User: The target is a plasmid stabilization protein from Gammaproteobacteria incertae sedis, and the binder is a nanobody.

Target sequence: MNHYKAVFSQNAVDGLLEISDYIALDKPVKAGSFVKELTTSLKKTLSIFPYSGKVVENLDLDKEIRIFSHGSYNNYYRVLDGKQTVEVLFIFNASRDIDSLITSL

Starting nanobody: QVQLVETGGGLVQPGGSLRLSCTASGFISLFSELNWVRQAPGKGLEWLSGILTIGGSPYYADSVKGRFTISRDNAKNTLYLQMNSLQPDDTAVYFCAKEDLLGPEPDNPREQYIWGQGTQVTVSS

Predicted complex (target, then binder):
């Protein structure tokens, strides 16, 4: 059984910072624990089941983008089989319209 | 590469106190957890406490909550563990361990951490 490595792009890292800062406005303790909970859950699941995320529909892209949801946030990622890697591309609130952001990749 | 060095262990009587230090050489990313873990003689690893470099309140195992306090000096790149009300059951090798929250999930849980060499704490009359 191949275990996939999770890699976070700079856009995803920036997204985690923004989410952490947003939560910290009212709940500083929760901001740190949220990041740990999200990253632990994502890595645990996608290392074994890289294709478990829902495919993002209606995008004209060369590569398939999938969603891993944690709480109210979506991790948009792709699977790089040749490198046995899951690459997290960005992380946004689930209500956010991401079509234009994804197509700018 | 980050390296971790623990100091401050020793022999102490029951009810006593010790302060452990863990100095890091090298860069520690904002998305890291710095931890204290111990291994008593003949037993497995026991996670004790952690602090996230991004911020927030420290985490504690129930077995040490109220007696141990983790803290960090960012300027000195040093992690501390203040241990109070020590009992013989606290006798162990104490390790500093770093986890990169954005790093890959390894098959062996021990490999998700960068470990120091450990410092011996002995609580005995």

What is the site like?

Reply: It is mostly helical, with an adjoining strand and loop, and mixes hydrophobic side chains with lysines. All structures and binding effects here are predictions from modelled interfaces, not measurements. Numbering is sequential along each chain, with no antibody scheme.

The nanobody's CDR1 covers a hydrophobic patch around target Leu17, CDR2 lies over target Gly32, and CDR3 reaches target Phe8 and Lys43.

User: What does Glu33Tyr + Gly55Asp + Ser57Thr do to the nanobody?

Reply: Predicted binding is weaker, so the start remains the baseline. Glu33 forms a salt bridge with target Lys36, which neutral tyrosine cannot replace. Gly55 and Ser57 only graze target Gly32 and Val29, respectively. The lost charge is a plausible cause, but the variant cannot be placed reliably.

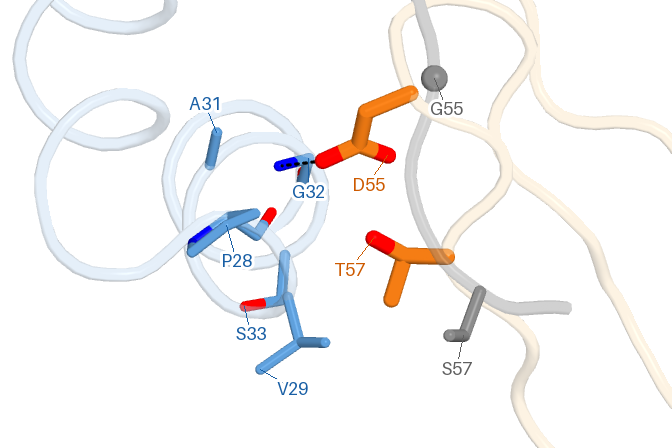
Gly55Asp and Ser57Thr, with old side chains in gray, new ones in orange, and target residues including Val29 and Gly32 in blue. Each close-up shows one of several predicted models, with close polar atoms joined by dashes; the description keeps to bonds found in a majority of the models.

User: And Ile54Val + Leu101Val?

Reply: This variant comes out behind in the prediction. Ile54 rests on target Gly32, while Leu101 lies against target Lys36 and hydrogen-bonds through its backbone to target Lys43. Shorter valines may loosen the packing, though their contacts are uncertain.

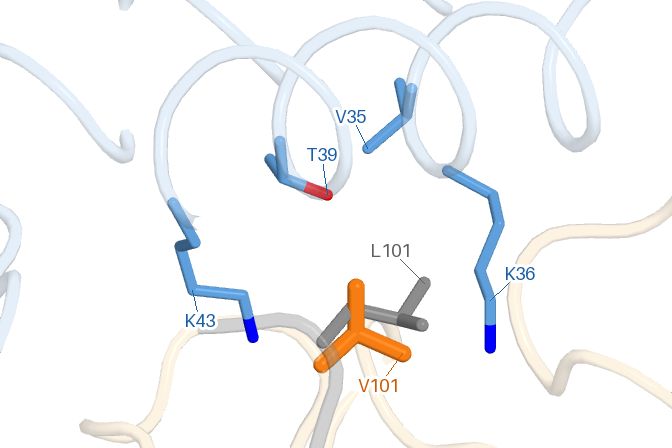
Leu101Val near target Val35, Lys36, Thr39 and Lys43.

User: How does Leu30Asn + Phe31Tyr + Gly56Lys fare?

Reply: It is predicted to be damaging. Leu30 touches target Leu17, Phe31 nestles among target Val13, Leu16, Leu17 and Val35, and Gly56 brushes target Pro28 and Val29. No dependable structure emerges, but an amide and a hydroxyl could be costly to bury in that hydrophobic patch.

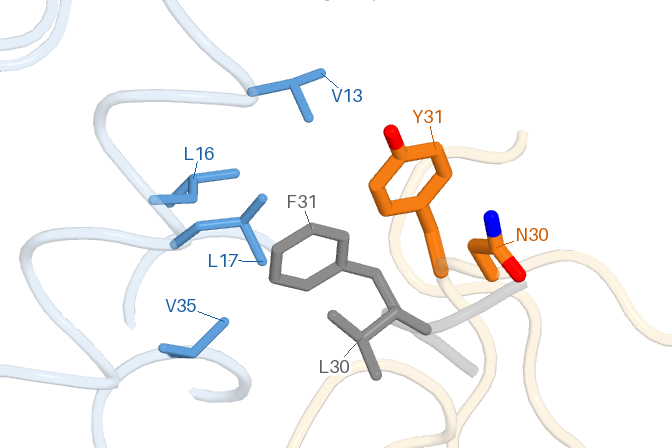
Phe31Tyr and Leu30Asn beside target Val13, Leu16, Leu17 and Val35.

User: What about Ile54Asn + Gly56Pro + Ser57Asn?

Reply: These edits are predicted to be tolerated, with about equal binding, and are not carried forward. Asn54 trades packing at target Gly32 for a hydrogen bond to target Ser20. Pro56 has no lasting contact, while Asn57 settles against target Pro28 and Val29. Elsewhere, Leu52 loses its contact with target Lys36, as does Glu105 with target Lys43, so gains and losses may cancel.

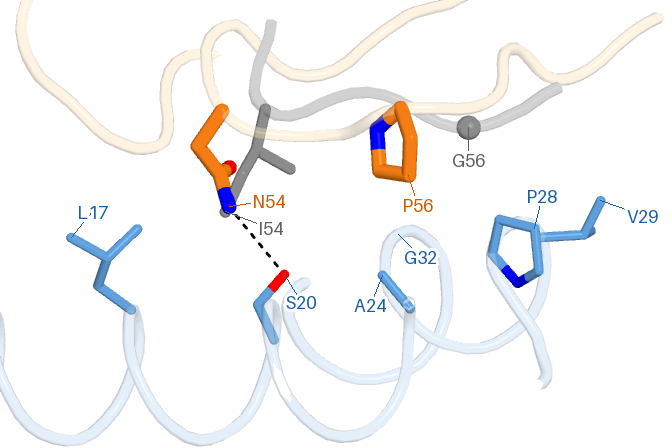
Ile54Asn and Gly56Pro near target Ser20, Pro28, Val29 and Gly32.

User: Tyr59Lys + Leu102Ser?

Reply: Predicted affinity is lower, and the variant's placement is unclear. Leu102 sits against target Phe8 and Leu16, hydrophobic partners that a small, polar serine would probably cover poorly. Tyr59 only skims target Ser33, though its replacement may also contribute.

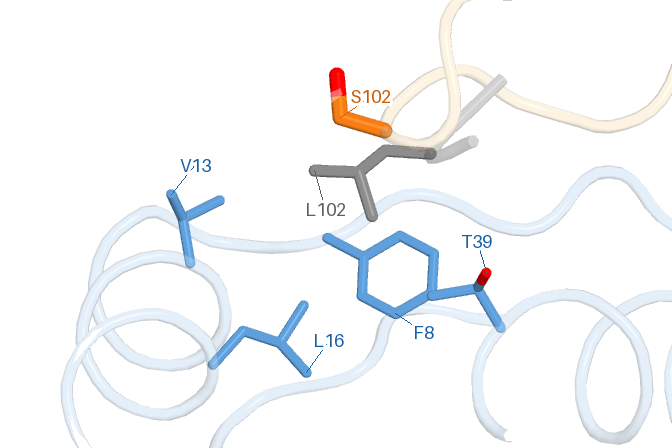
Leu102Ser, overlaid on the baseline pose, with target Phe8, Val13 and Leu16.

User: What happens with Leu52Glu + Glu105Asp?

Reply: The nanobody is less likely to bind, by the model. Leu52 lies across target Gly32 and Lys36, and Glu105 leans on target Lys43. The new contacts are unresolved, but Glu52 may bury a charge against the helix, and Asp105 has less reach.

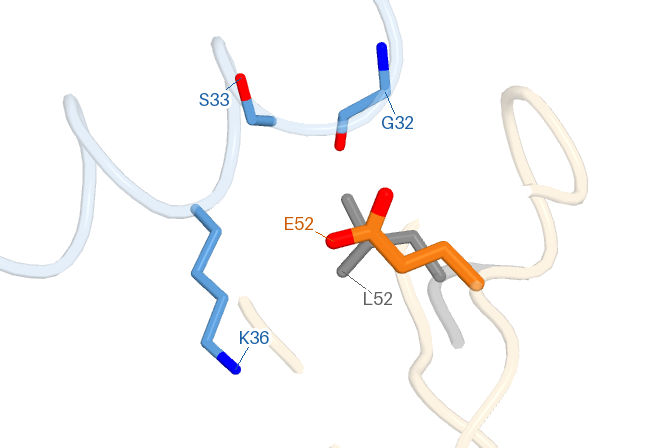
Leu52Glu beside target Gly32, Ser33 and Lys36.

User: And Tyr59Ala + Leu102Ile + Pro104Ile?

Reply: Predicted binding is weaker. The edits affect Tyr59's light touch on target Ser33, Leu102's fit against target Phe8 and Leu16, and Pro104's contact with target Lys5. Isoleucine keeps position 102 hydrophobic but branches differently, so shape may matter. With three edits and no trustworthy structure, the cause stays open.

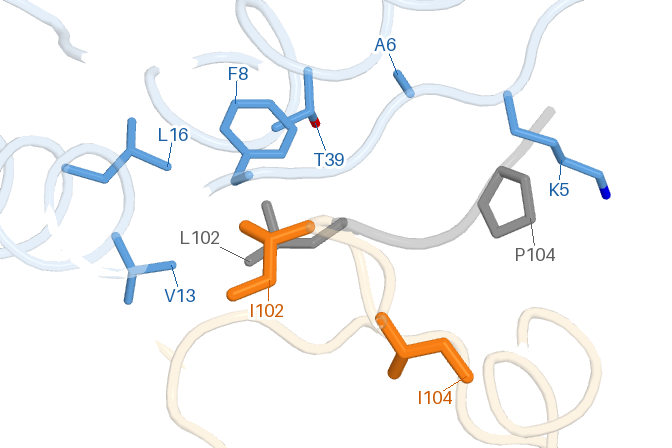
Leu102Ile and Pro104Ile near target Lys5, Ala6, Phe8 and Leu16.

User: How about Leu30Ile + Ser57Thr?

Reply: Predicted affinity is essentially unchanged, and the start stays the baseline. Ile30 meets target Leu17 as leucine does, and Thr57, like serine, just grazes target Val29. Similar chemistry appears to preserve similar contacts.

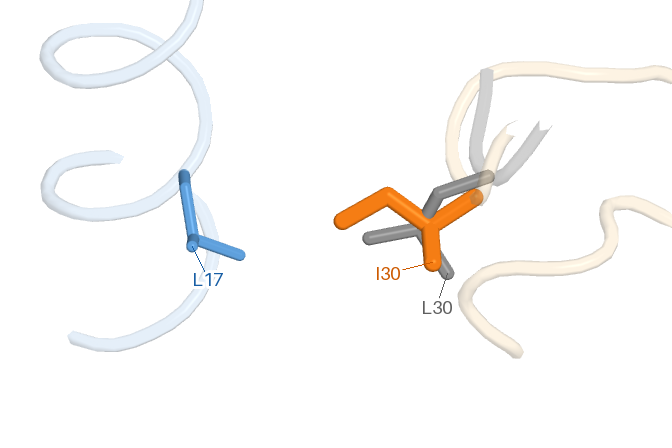
Leu30Ile beside target Leu17.

User: Phe31Leu + Gly103Trp?

Reply: The pair is predicted to be damaging. Leucine offers less surface than Phe31 to the patch around target Leu16 and Val35. Tryptophan adds a rigid, bulky ring where Gly103's backbone hydrogen-bonds to target Lys43. Either could disturb the fit, and the model settles on no clear arrangement.

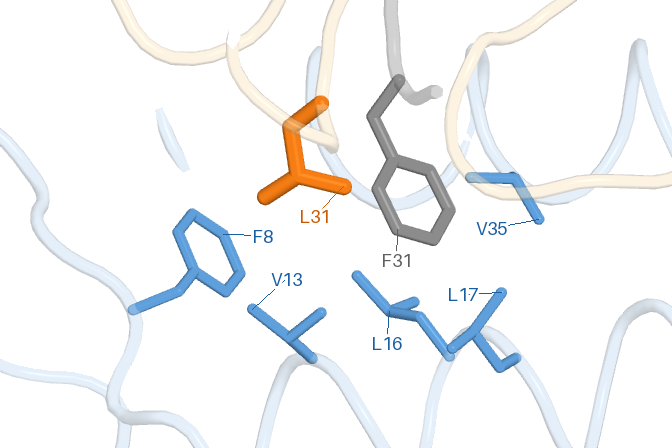
Phe31Leu among target Val13, Leu16, Leu17 and Val35.

User: What does Glu33Asp + Glu105Gln + Asp107Gly do?

Reply: It comes out behind in the prediction. Asp33 keeps the charge but may be too short for the salt bridge to target Lys36. The other edits remove negative charges from Glu105, which touches target Lys43, and Asp107, which has no stable partner. That could reduce attraction to this lysine-rich site, although the new geometry is uncertain.

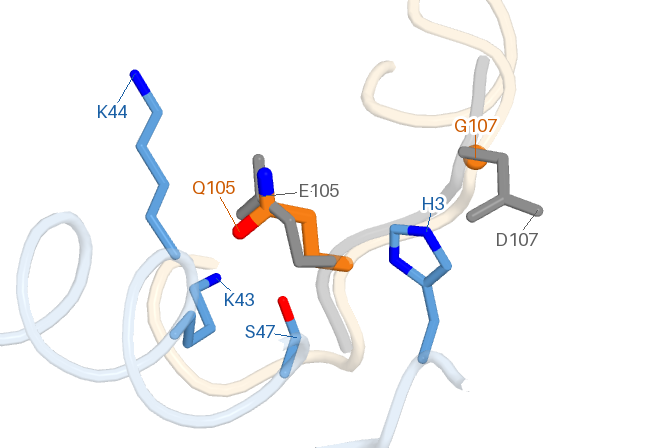
Glu105Gln and Asp107Gly near target His3, Lys43, Lys44 and Ser47.

User: And Pro58Thr + Glu105Ile?

Reply: Predicted binding is stronger, making this the new baseline. Ile105 keeps the contact with target Lys43 and adds target Lys44, plausibly along their hydrocarbon stems. Position 58 has no lasting contact before or after, but neighbouring Ser57 gains a hydrogen bond to the backbone of target Val29. Removing proline may let CDR2 adjust, though neither edit is isolated.

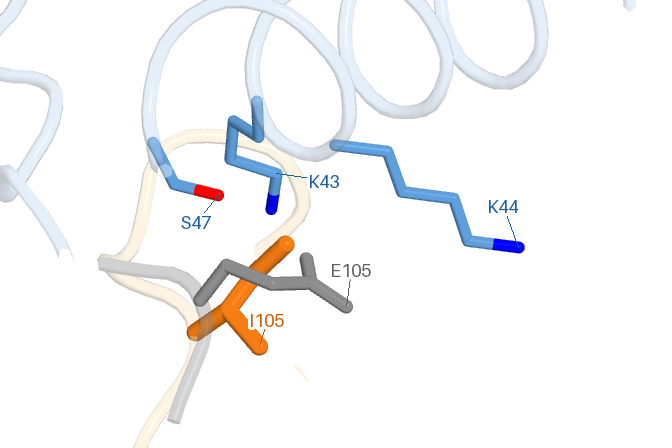
Glu105Ile beside target Lys43, Lys44 and Ser47.

User: From that baseline, what about Phe31Met + Leu52Asp + Leu102Ile?

Reply: Predicted affinity is far lower. Three hydrophobic contacts are altered at once: Phe31 on target Leu16, Leu17 and Val35, Leu52 on target Gly32 and Lys36, and Leu102 on target Phe8. Losing the ring and burying an aspartate are possible costs, but there is no reliable structure to check.

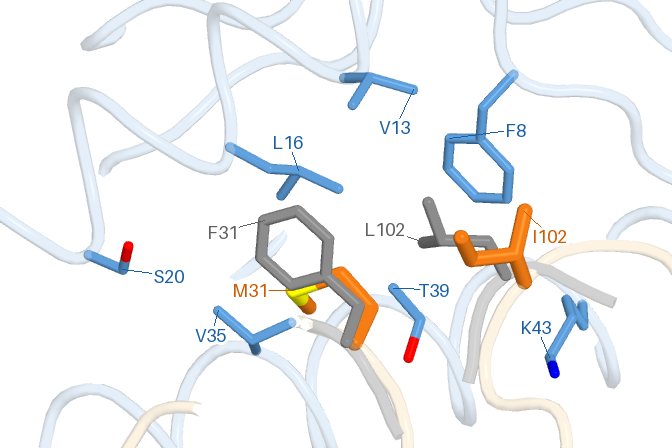
Phe31Met and Leu102Ile, overlaid on the baseline pose, with target Phe8, Leu16 and Val35.

User: Phe31Arg + Leu52Ile + Ser57Asp?

Reply: This variant is much less likely to bind, by the model, and its placement is uncertain. Arginine would bring charge into Phe31's hydrophobic patch, probably a poor match. Isoleucine may also shift Leu52's fit over target Gly32 and Lys36, and aspartate may disrupt Ser57's bond to the backbone of target Val29.

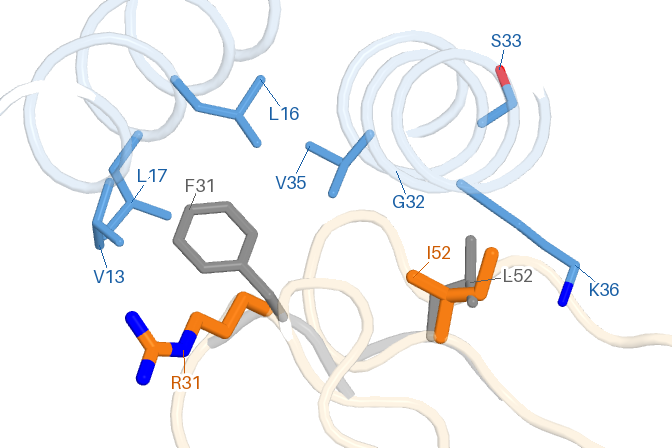
Phe31Arg and Leu52Ile near target Leu16, Leu17, Gly32, Val35 and Lys36.

User: How does Gly55Leu + Asp107Tyr fare?

Reply: It is predicted to be severely damaging, so the baseline stands. Gly55 lightly touches target Pro28, Val29 and Gly32, and Asp107 brushes target His3. Such faint contacts do not explain so large a loss, and the new ones are unknown. Leucine may simply lack room where glycine fits.

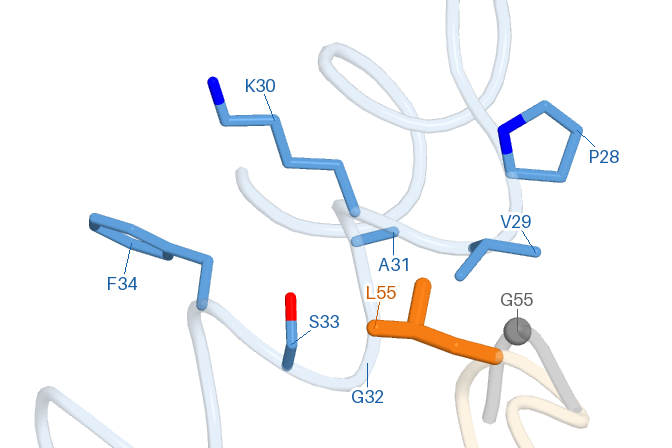
Gly55Leu, overlaid on the baseline pose, with target Pro28, Val29 and Gly32.

User: What about Ser57Thr + Ile105Glu + Arg110Glu?

Reply: This comes out ahead in the prediction, and all three edits are carried forward. Thr57 keeps the hydrogen bond to target Val29 and adds packing against it. The restored Glu105 exchanges contacts with target Lys43 and Lys44 for a hydrogen bond from its backbone to target Lys5. Position 110 has no steady partner either way, though negative charge may suit the target's lysines. Since Ser57Thr also appears in a neutral variant, the gain may depend on the combination.

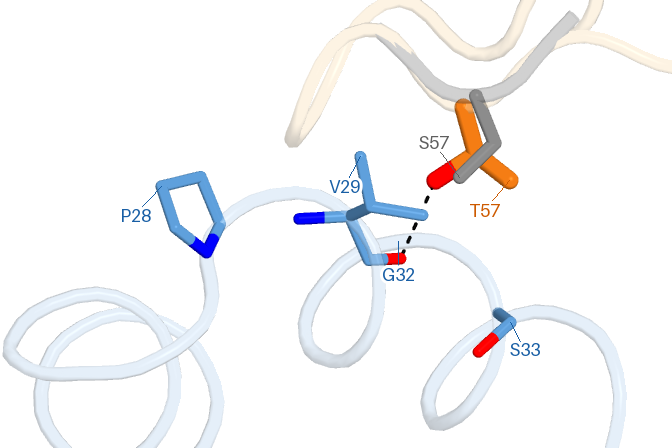
Ser57Thr beside target Pro28, Val29, Gly32 and Ser33.

User: And Thr57Asn + Gly103Arg + Pro104Ser?

Reply: Predicted affinity is higher, and this becomes the baseline. Asn57 retains both interactions with target Val29, touches target Gly32 and hydrogen-bonds to target Ser33, as suits an amide that can both donate and accept. Arg103 keeps glycine's backbone bond to target Lys43. Ser104 still meets target Lys5, adds target Ala6 and Lys43, and hydrogen-bonds to that alanine's backbone.

Nearby, Glu105 gains a salt bridge with target Lys5 and Pro106 reaches target His3 and Lys5, while Ile54 loses a contact with target Ser20. The richer polar network may explain the gain, but no single edit can take the credit.

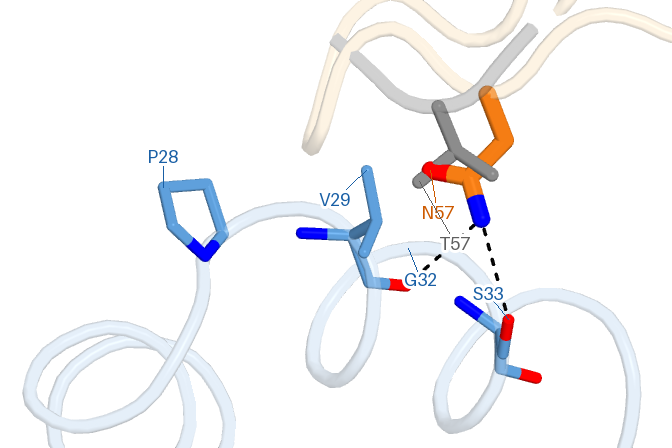
Thr57Asn beside target Pro28, Val29, Gly32 and Ser33.

User: Which design is best overall?

Reply: That latest baseline, which differs from the start by Ser57Asn + Pro58Thr + Gly103Arg + Pro104Ser + Arg110Glu. Its predicted binding is far stronger than the start's, and its interface is modelled with confidence.

Final nanobody: QVQLVETGGGLVQPGGSLRLSCTASGFISLFSELNWVRQAPGKGLEWLSGILTIGGNTYYADSVKGRFTISRDNAKNTLYLQMNSLQPDDTAVYFCAKEDLLRSEPDNPEEQYIWGQGTQVTVSS

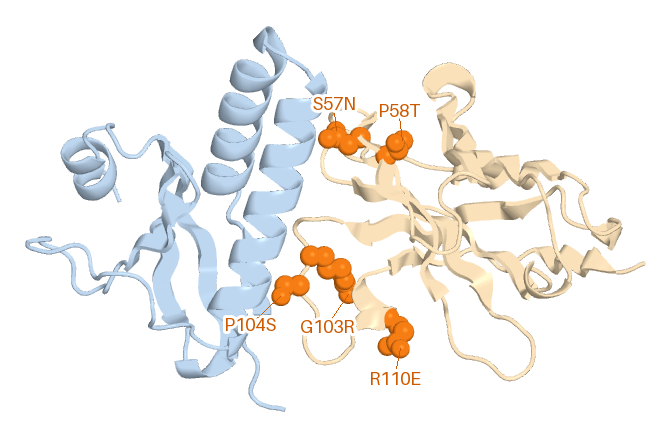
The whole final complex, with the target pale blue, the nanobody pale orange, and side chains that differ from the start as orange spheres.

User: What does this target want from a binder?

Reply: The predictions favor a hydrophobic core: aromatic Phe31 against target Leu16, Leu17 and Val35, Leu52 over target Gly32 and Lys36, and Leu102 against target Phe8 and Val13.

Around it, they favor glutamates at binder positions 33 and 105, paired with target Lys36 and Lys5, although isoleucine can also serve at 105. Compact hydrogen-bonding side chains suit binder positions 57 and 104, while the backbone at 101 and 103 holds target Lys43.

They disfavor adding polarity or charge to the core, trimming or reshaping its side chains, replacing Glu33, and adding bulk at Gly55. Because every variant combines edits, these are inferred preferences, with no single position tested alone.